A nanobody against a Bacteroidota metal-sulfur cluster assembly factor

A tyrosine on a beta strand is the only aromatic residue in this site on a metal-sulfur cluster assembly factor from Bacteroidota. Around it lie loops and helices that mix leucines and valines with charged side chains, many of them acidic.

The target, possibly one domain of the full protein, reads: METKAPDTLERVLETLKYIIDPEIGINIVDLGLVYKVTAEEERIYIELTLTTKGCPMSGTITTATQQILKRMFPTHGIEVELVWWPMWSPELITDEGRRQLDKM

The binder, a 114-residue nanobody, starts as: QVQLQESGGGLVQAGGSLRLSCAASGSIFSRAAMGWYRQAPGKQREFVAISQVVLIAYAGSVKGRFTISRDNAKNTVYLQMNSLEPEDTAVYYCNVKIDGVRYWGQGTQVTVSA

This is the structural model for those sequences.
Amino acid sequence: METKAPDTLERVLETLKYIIDPEIGINIVDLGLVYKVTAEEERIYIELTLTTKGCPMSGTITTATQQILKRMFPTHGIEVELVWWPMWSPELITDEGRRQLDKM
Amino acid sequence: QVQLQESGGGLVQAGGSLRLSCAASGSIFSRAAMGWYRQAPGKQREFVAISQVVLIAYAGSVKGRFTISRDNAKNTVYLQMNSLEPEDTAVYYCNVKIDGVRYWGQGTQVTVSA
């Protein structure tokens, strides 16, 4: 059997790509909304931002992030924090995010 | 074709510091994910740190002690390792992911003595 145990940090980052910003249609990692990830033995800590401060979707994205991480990592405490500094700008979009935007 | 060259490894006593460098040949990788992995004897390779645009991620075991940084003009990523412990002993590998393909360096040995 050639099974390899997945790295927790890698699994967290891939899981975050399932969360789509509903305004733009790009996942939050490639849109540059994830500022910090720390994957500890029993704790996962995430810092997120949004493209606009005061966006009505802020609670939705934060809740979706907590819910999917709790489902995928049931033995970890999940902390998700919204941060506003540095202010998000399109320059934070990854190469993959830019490629997806070009297809739209 | 991407080639990665790590440097900066060596022998250091516990509590000491080292700075690893990884230079990428060819293209400038300003928006690509670049990172550091390590593999200790008898263990599987593990993620240490990743940098992609604004995103910075660390394994919990190195939080507060290690800092990843990039110099896009030199196409180089760094790992500043402070407060080193014997448990940090490993071969450290640089990595970049481009279009779904991971490219790896040959590794640099870091050994932390008690």
């Amino acid at each position: 059997m050639e099974t390899k145990a997945p790295d927790t940090l890698e699994r967290v980052l891939e899981t975050l790509k399932y969360i789509i910003d509903p305004e733009i249609g790009i996942n939050i990692v490639d849109l540059g909304l994830v500022y910090k990830v720390t994957a500890e033995e029993e704790r996962i800590y995430i810092e997120l931002t949004l493209t606009t401060k005061g966006c009505p979707m802020s609670g939705t994205i934060t809740t979706a992030t907590q819910q999917i991480l709790k489902r995928m990592f049931p033995t970890h405490g999940i902390e998700v924090e919204l941060v506003w500094w540095p202010m998000w700008s399109p320059e934070l979009i990854t190469d993959e995010g830019r490629r997806q935007l070009d297809k739209m | 074709q991407v080639q990665l060259q790590e440097s900066g490894g060596g022998l250091v006593q516990a509590g000491g510091s080292l700075r690893l460098s990884c230079a990428a040949s060819g293209s400038i990788f300003s928006r690509a994910a670049m990172g550091w992995y390590r593999q200790a004897p008898g263990k599987q390779r593990e993620f240490v740190a990743i940098s992609q645009v604004v995103l910075i991620a660390y394994a919990g075991s190195v939080k507060g002690r290690f800092t990843i940084s990039r110099d896009n003009a030199k196409n180089t990523v760094y790992l500043q390792m402070n407060s080193l412990e014997p448990e940090d002993t490993a071969v450290y590998y640089c990595n970049v992911k481009i279009d779904g393909v991971r490219y790896w360096g040959q590794g640099t040995q870091v050994t932390v003595s008690a």

Numbering is sequential along each chain and follows no antibody scheme. All the structures and binding outcomes here come from computation, and none has been measured. Each trial is built on the best design so far, called the reference, and compared with it. Mutations are always in the binder.

The first trial is V53G in CDR2. The starting design has no reliable placement on the target, so the valine has no known partners. The modelled interface deteriorates. The variant cannot be placed either, which leaves no contacts to explain the result.

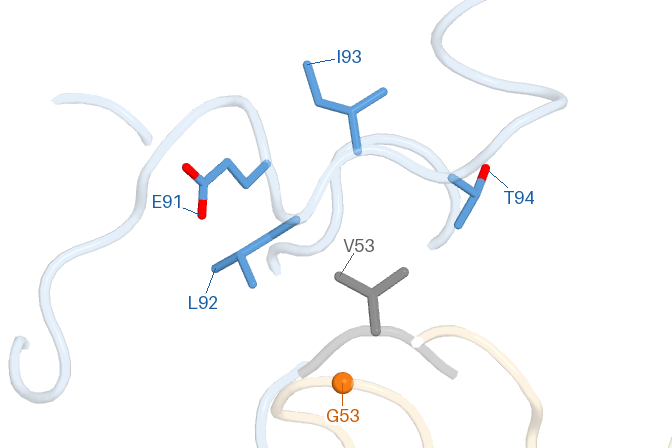
V53G near target E91, L92, I93 and T94, with the old side chain gray, the new one orange and target residues blue. The close-ups each come from a single predicted structure, whose polar contacts are dashed; some don't hold up in repeat predictions, and the text doesn't count them.

V53I+L55Y enlarges two hydrophobic CDR2 side chains, neither with assignable contacts. Again the modelled interface deteriorates. The pose remains uncertain, and the two mutations cannot be judged separately.

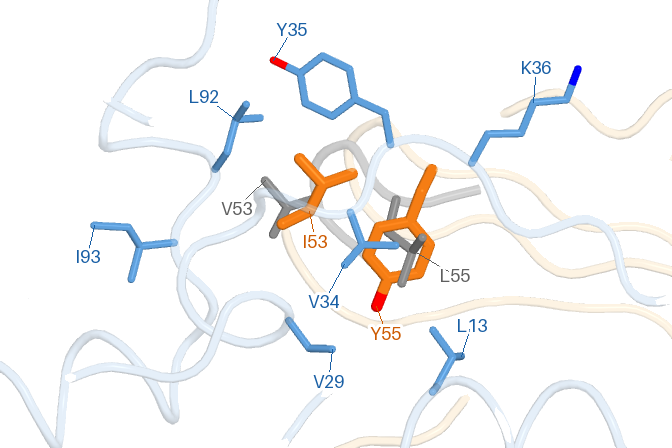
V53I+L55Y with target L13, V29, V34, Y35, K36, L92 and I93.

K97E reverses a charge in CDR3, at a lysine whose surroundings are likewise unknown. The modelled interface deteriorates, still without a dependable pose. An extra acid may suit this acidic target poorly here, but that is a guess.

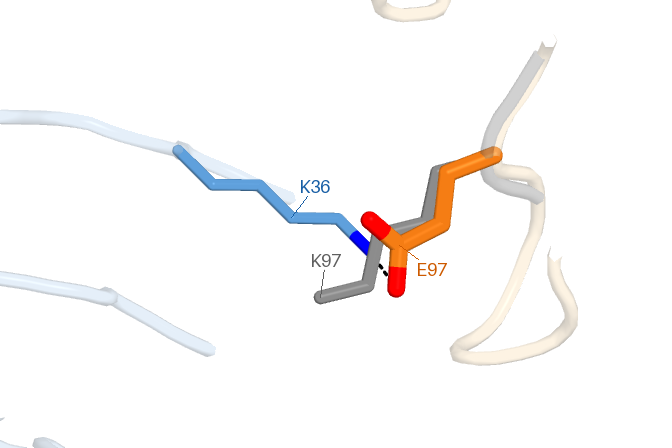
K97E and target K36, with the old binder laid onto the new pose.

R31H swaps a CDR1 arginine, with no established partner, for a shorter and mostly neutral histidine. The result is a poorer modelled interface. With the binder still unplaced, no particular contact can be blamed.

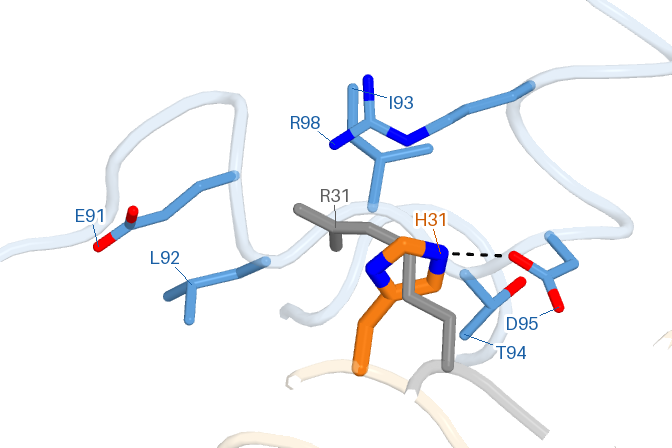
R31H beside target E91 through D95, and R98.

Q52E turns an amide in CDR2, also without defined contacts, into an acid of nearly the same shape. The modelled interface improves greatly, and this design becomes the reference. The binder now takes a well-defined pose, with E52 resting against target T94. It also lies near target D30, which should repel it, so its own contacts do not explain the gain.

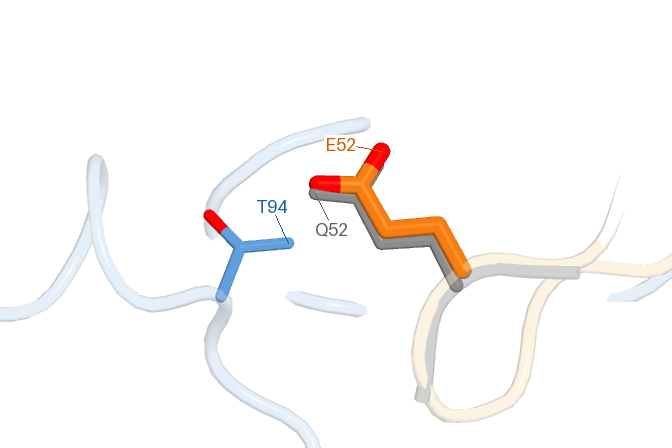
Q52E next to target T94.

R31S+L55P changes two residues that meet the target in this pose. Binder R31 hydrogen-bonds to the backbone of target E91 and I93 and lies against D95, forming a salt bridge with it, although the like-charged target R98 is close. Binder L55 touches target V34. The modelled interface deteriorates sharply, and the pose is no longer reliable. Serine lacks arginine's reach and charge, while proline could distort the CDR2 backbone, so either might be responsible.

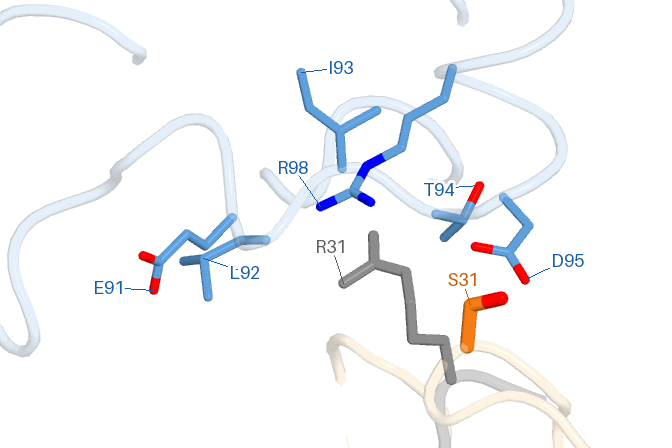
R31S with target E91 through D95 and R98, the variant laid onto the earlier design's pose.

I56E alters a CDR2 residue whose backbone hydrogen-bonds to that of target Y35 and V37, as neighbouring strands do in a sheet. The modelled interface improves, and the mutation joins Q52E in the reference. Glutamate keeps those bonds, and in CDR3, binder R102 gains a salt bridge to target E10. Pairing through the backbone probably leaves some freedom in the side chain, though the new acid has no partner of its own to account for the benefit.

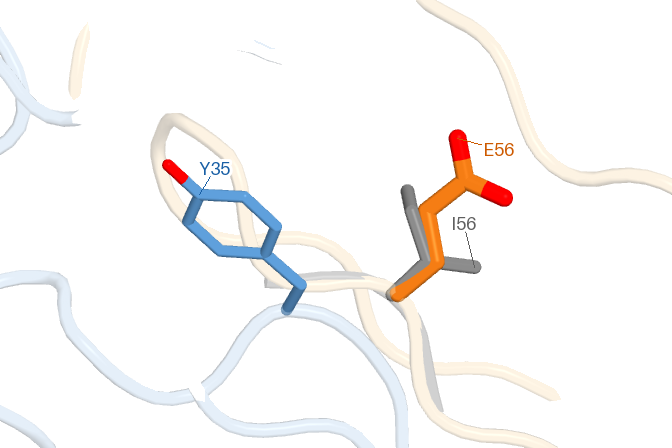
I56E alongside target Y35.

E56S+Y58W works on the same stretch. Binder E56 pairs with target Y35 and V37, while binder Y58 continues the backbone pairing to V37 and A39 and leans on K36. This time the modelled interface deteriorates severely, and the binder cannot be placed with confidence. A larger ring may crowd the paired strands, or serine may support them less well. The trial does not distinguish these possibilities.

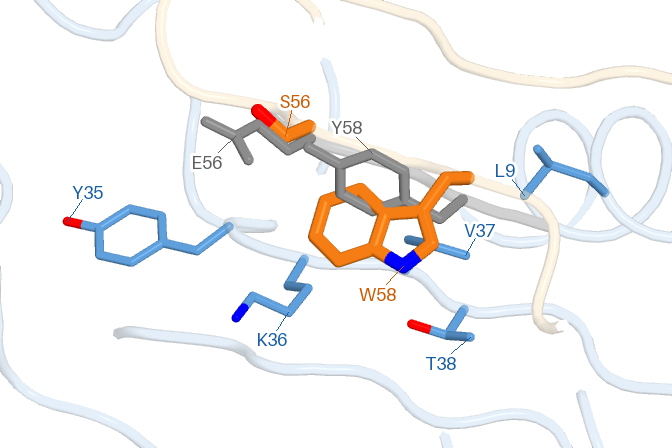
E56S+Y58W with target L9, Y35, K36, V37 and T38.

I98R puts a positive charge at a CDR3 position that has no persistent contact with the target. The modelled interface is essentially unchanged, and the reference stays. Arginine finds no partner either, presumably why so different a side chain matters so little.

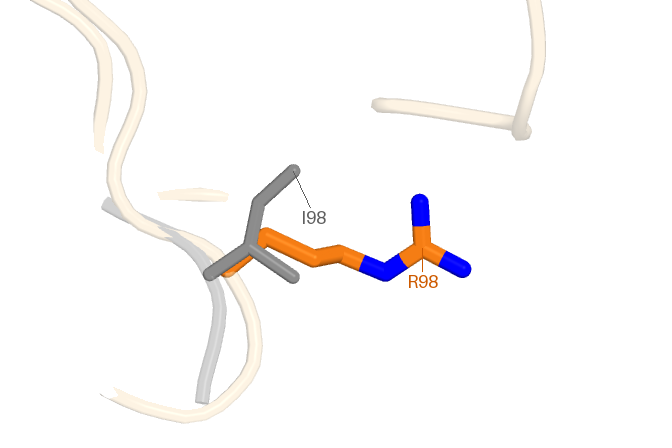
I98R, with no target residue close enough to be drawn.

F29L+V53G pairs a CDR1 mutation with the glycine tried earlier. Binder F29 makes no lasting contact, whereas binder V53 sits against target L92 and T94. The modelled interface deteriorates. Binder L29 now touches target D95, but G53 loses the valine's contacts and binder R31 loses its packing and salt bridge with D95. Binder E52 trades target T94 for a salt bridge with K17, and binder V54 reaches target G32. Removing the valine plausibly lets the loops shift, consistent with the first trial, though F29L may contribute.

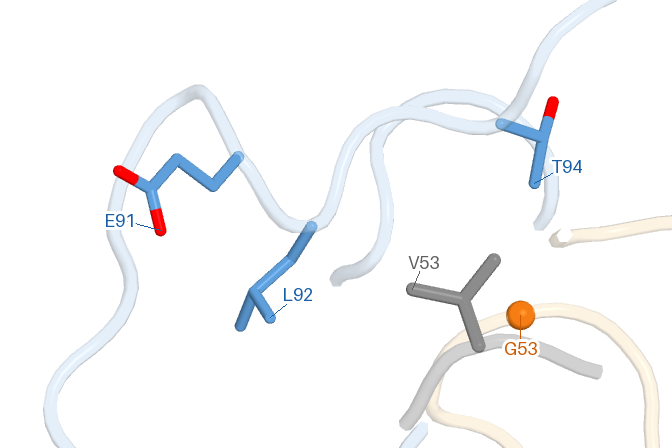
V53G with target E91, L92 and T94.

A57L enlarges a CDR2 alanine whose methyl group nestles against target L9, L13 and V37. The modelled interface deteriorates markedly, and no trustworthy pose remains. Leucine matches the chemistry of this hydrophobic patch, so size is the likely problem: extra bulk could push the paired backbones apart.

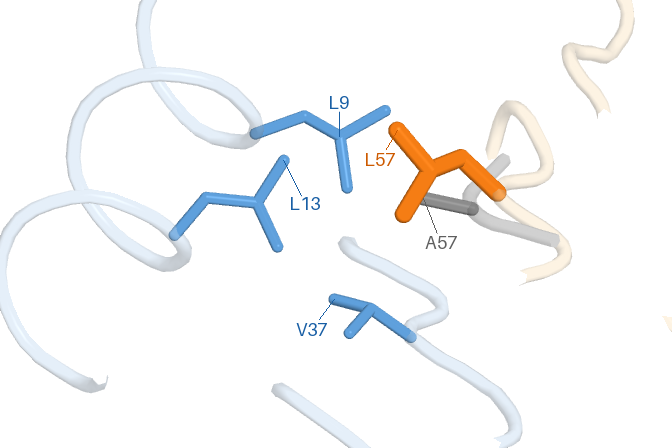
A57L among target L9, L13 and V37.

A57I offers the same three target residues a side chain that branches closer to the backbone. Here too the modelled interface deteriorates greatly and the placement becomes uncertain. Two differently shaped side chains with the same result suggest that there is little room beyond a methyl group.

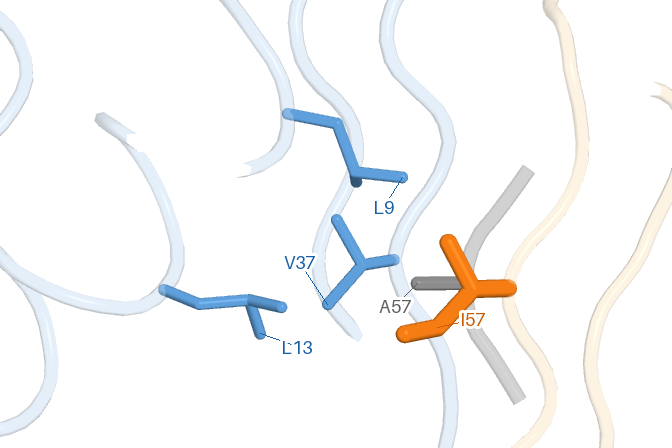
A57I among target L9, L13 and V37.

L55W replaces the CDR2 leucine that, in this reference, lies against target V34 and K36. A much poorer modelled interface follows, with no dependable pose. The broad, rigid indole probably cannot fit beside the target strand. Tyrosine and proline here also belonged to poorer designs, although each came with a second mutation.

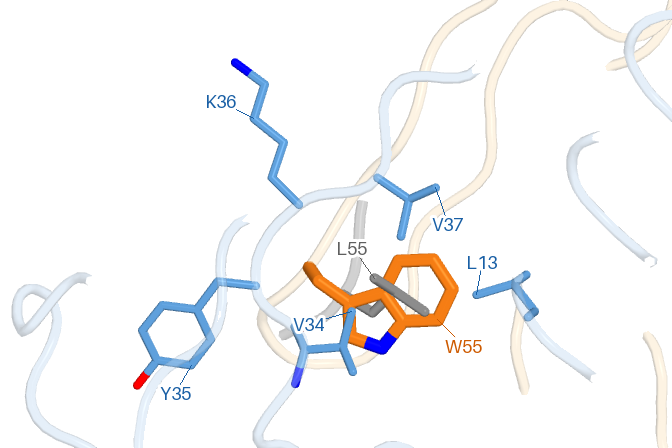
L55W with target L13, V34, Y35, K36 and V37.

I28N+A32N introduces two amides into CDR1, where neither original residue makes a sustained contact. The modelled interface improves, and both are carried into the reference. N28 still has no partner, but N32 touches target D95. Binder R31 exchanges its salt bridge to D95 for a hydrogen bond between their backbones. Further off, binder L55 adds a contact with target Y35, and binder K97 forms a salt bridge with target E14. CDR1 may be seating more closely against the helix that carries D95, but neither mutation can be credited alone.

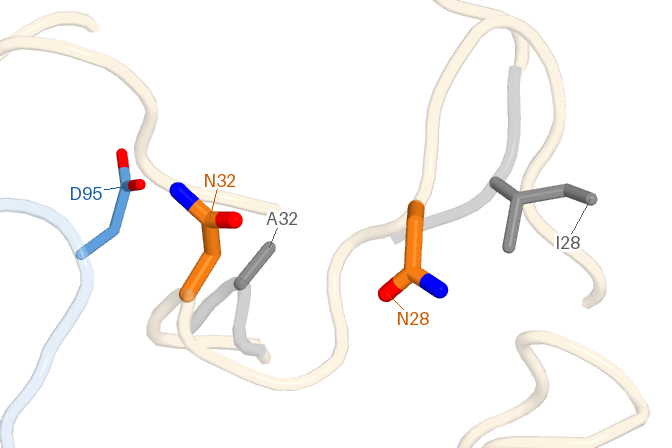
I28N+A32N near target D95.

R31K keeps the positive charge while changing the group that carries it. The arginine now hydrogen-bonds to the backbone of target E91, I93 and D95 and rests against E91, D95 and R98, despite sharing the charge of R98. The modelled interface deteriorates steeply. Lysine retains the bonds to E91 and I93 and still touches D95, but loses the backbone bond to D95 and the packing against E91 and R98. Binder N32 also leaves D95, and binder D99 is no longer near that like charge. Charge alone seems insufficient: arginine's long side chain and flat guanidinium probably fit in a way that lysine, histidine and serine cannot.

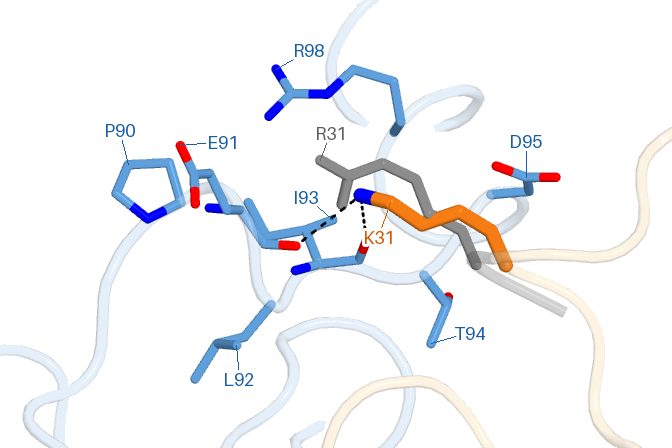
R31K with target P90 through D95, and R98.

R31K+M34R changes that arginine, with the same contacts from E91 to R98, together with a CDR1 methionine that has no regular contact with the target. Once more the modelled interface deteriorates greatly. Binder R34 finds no partner, and K31 keeps the same reduced contacts as before. Binder N32 and D99 again move away from target D95, while binder L55 loses target Y35 and binder Y58 gains K36. Since R31K alone costs so much, it is probably the main cause, and M34R does not compensate.

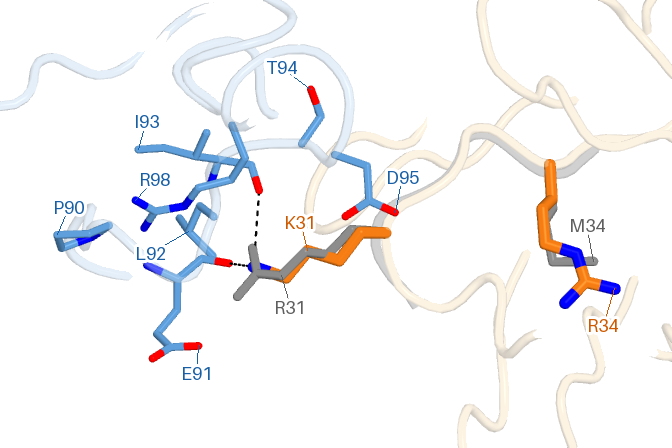
R31K+M34R with target P90 through D95, and R98.

The best design overall is I28N+A32N+Q52E+I56E. Its modelled interface is far better than the starting design's, and its pose is confidently predicted.

Its sequence is: QVQLQESGGGLVQAGGSLRLSCAASGSNFSRNAMGWYRQAPGKQREFVAISEVVLEAYAGSVKGRFTISRDNAKNTVYLQMNSLEPEDTAVYYCNVKIDGVRYWGQGTQVTVSA

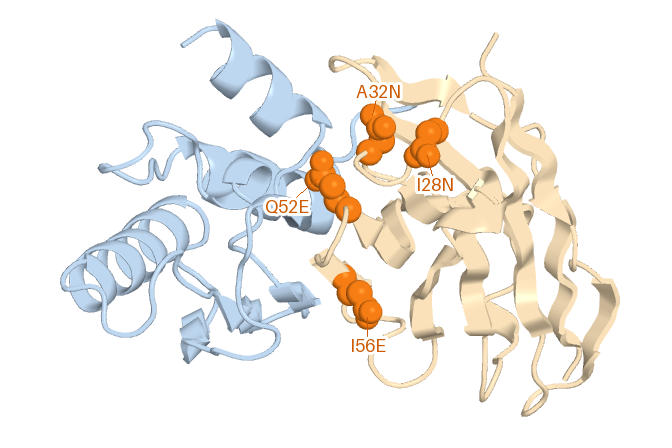
The final complex, with the target pale blue, the binder pale orange and the side chains that differ from the start as orange spheres.

The predictions favor a binder that pairs its backbone with the target strand at Y35, V37 and A39, here through E56, Y58 and framework G60. Along that stretch they favor leucine at binder position 55, glutamate over isoleucine at 56, and a small alanine at 57 facing target L9, L13 and V37. Binder F47 and I50 cover more of that hydrophobic patch, and V53 and V54 lie against target L92. Glutamate at 52 brings a large predicted gain, for reasons the contacts leave open.

Against target residues 91 to 98, the predictions favor arginine specifically at binder position 31, with asparagines at 28 and 32 supported only as a pair. Around the edge, binder K63, K97, R102 and D99 form salt bridges with target E40, E14, E10 and R99, respectively, though most of these pairs are untested by mutation. The changes to avoid, on these predictions, are added bulk at binder positions 55 and 57, glycine at 53, an acid at 97, serine at 56 combined with tryptophan at 58, and replacement of R31, even by lysine.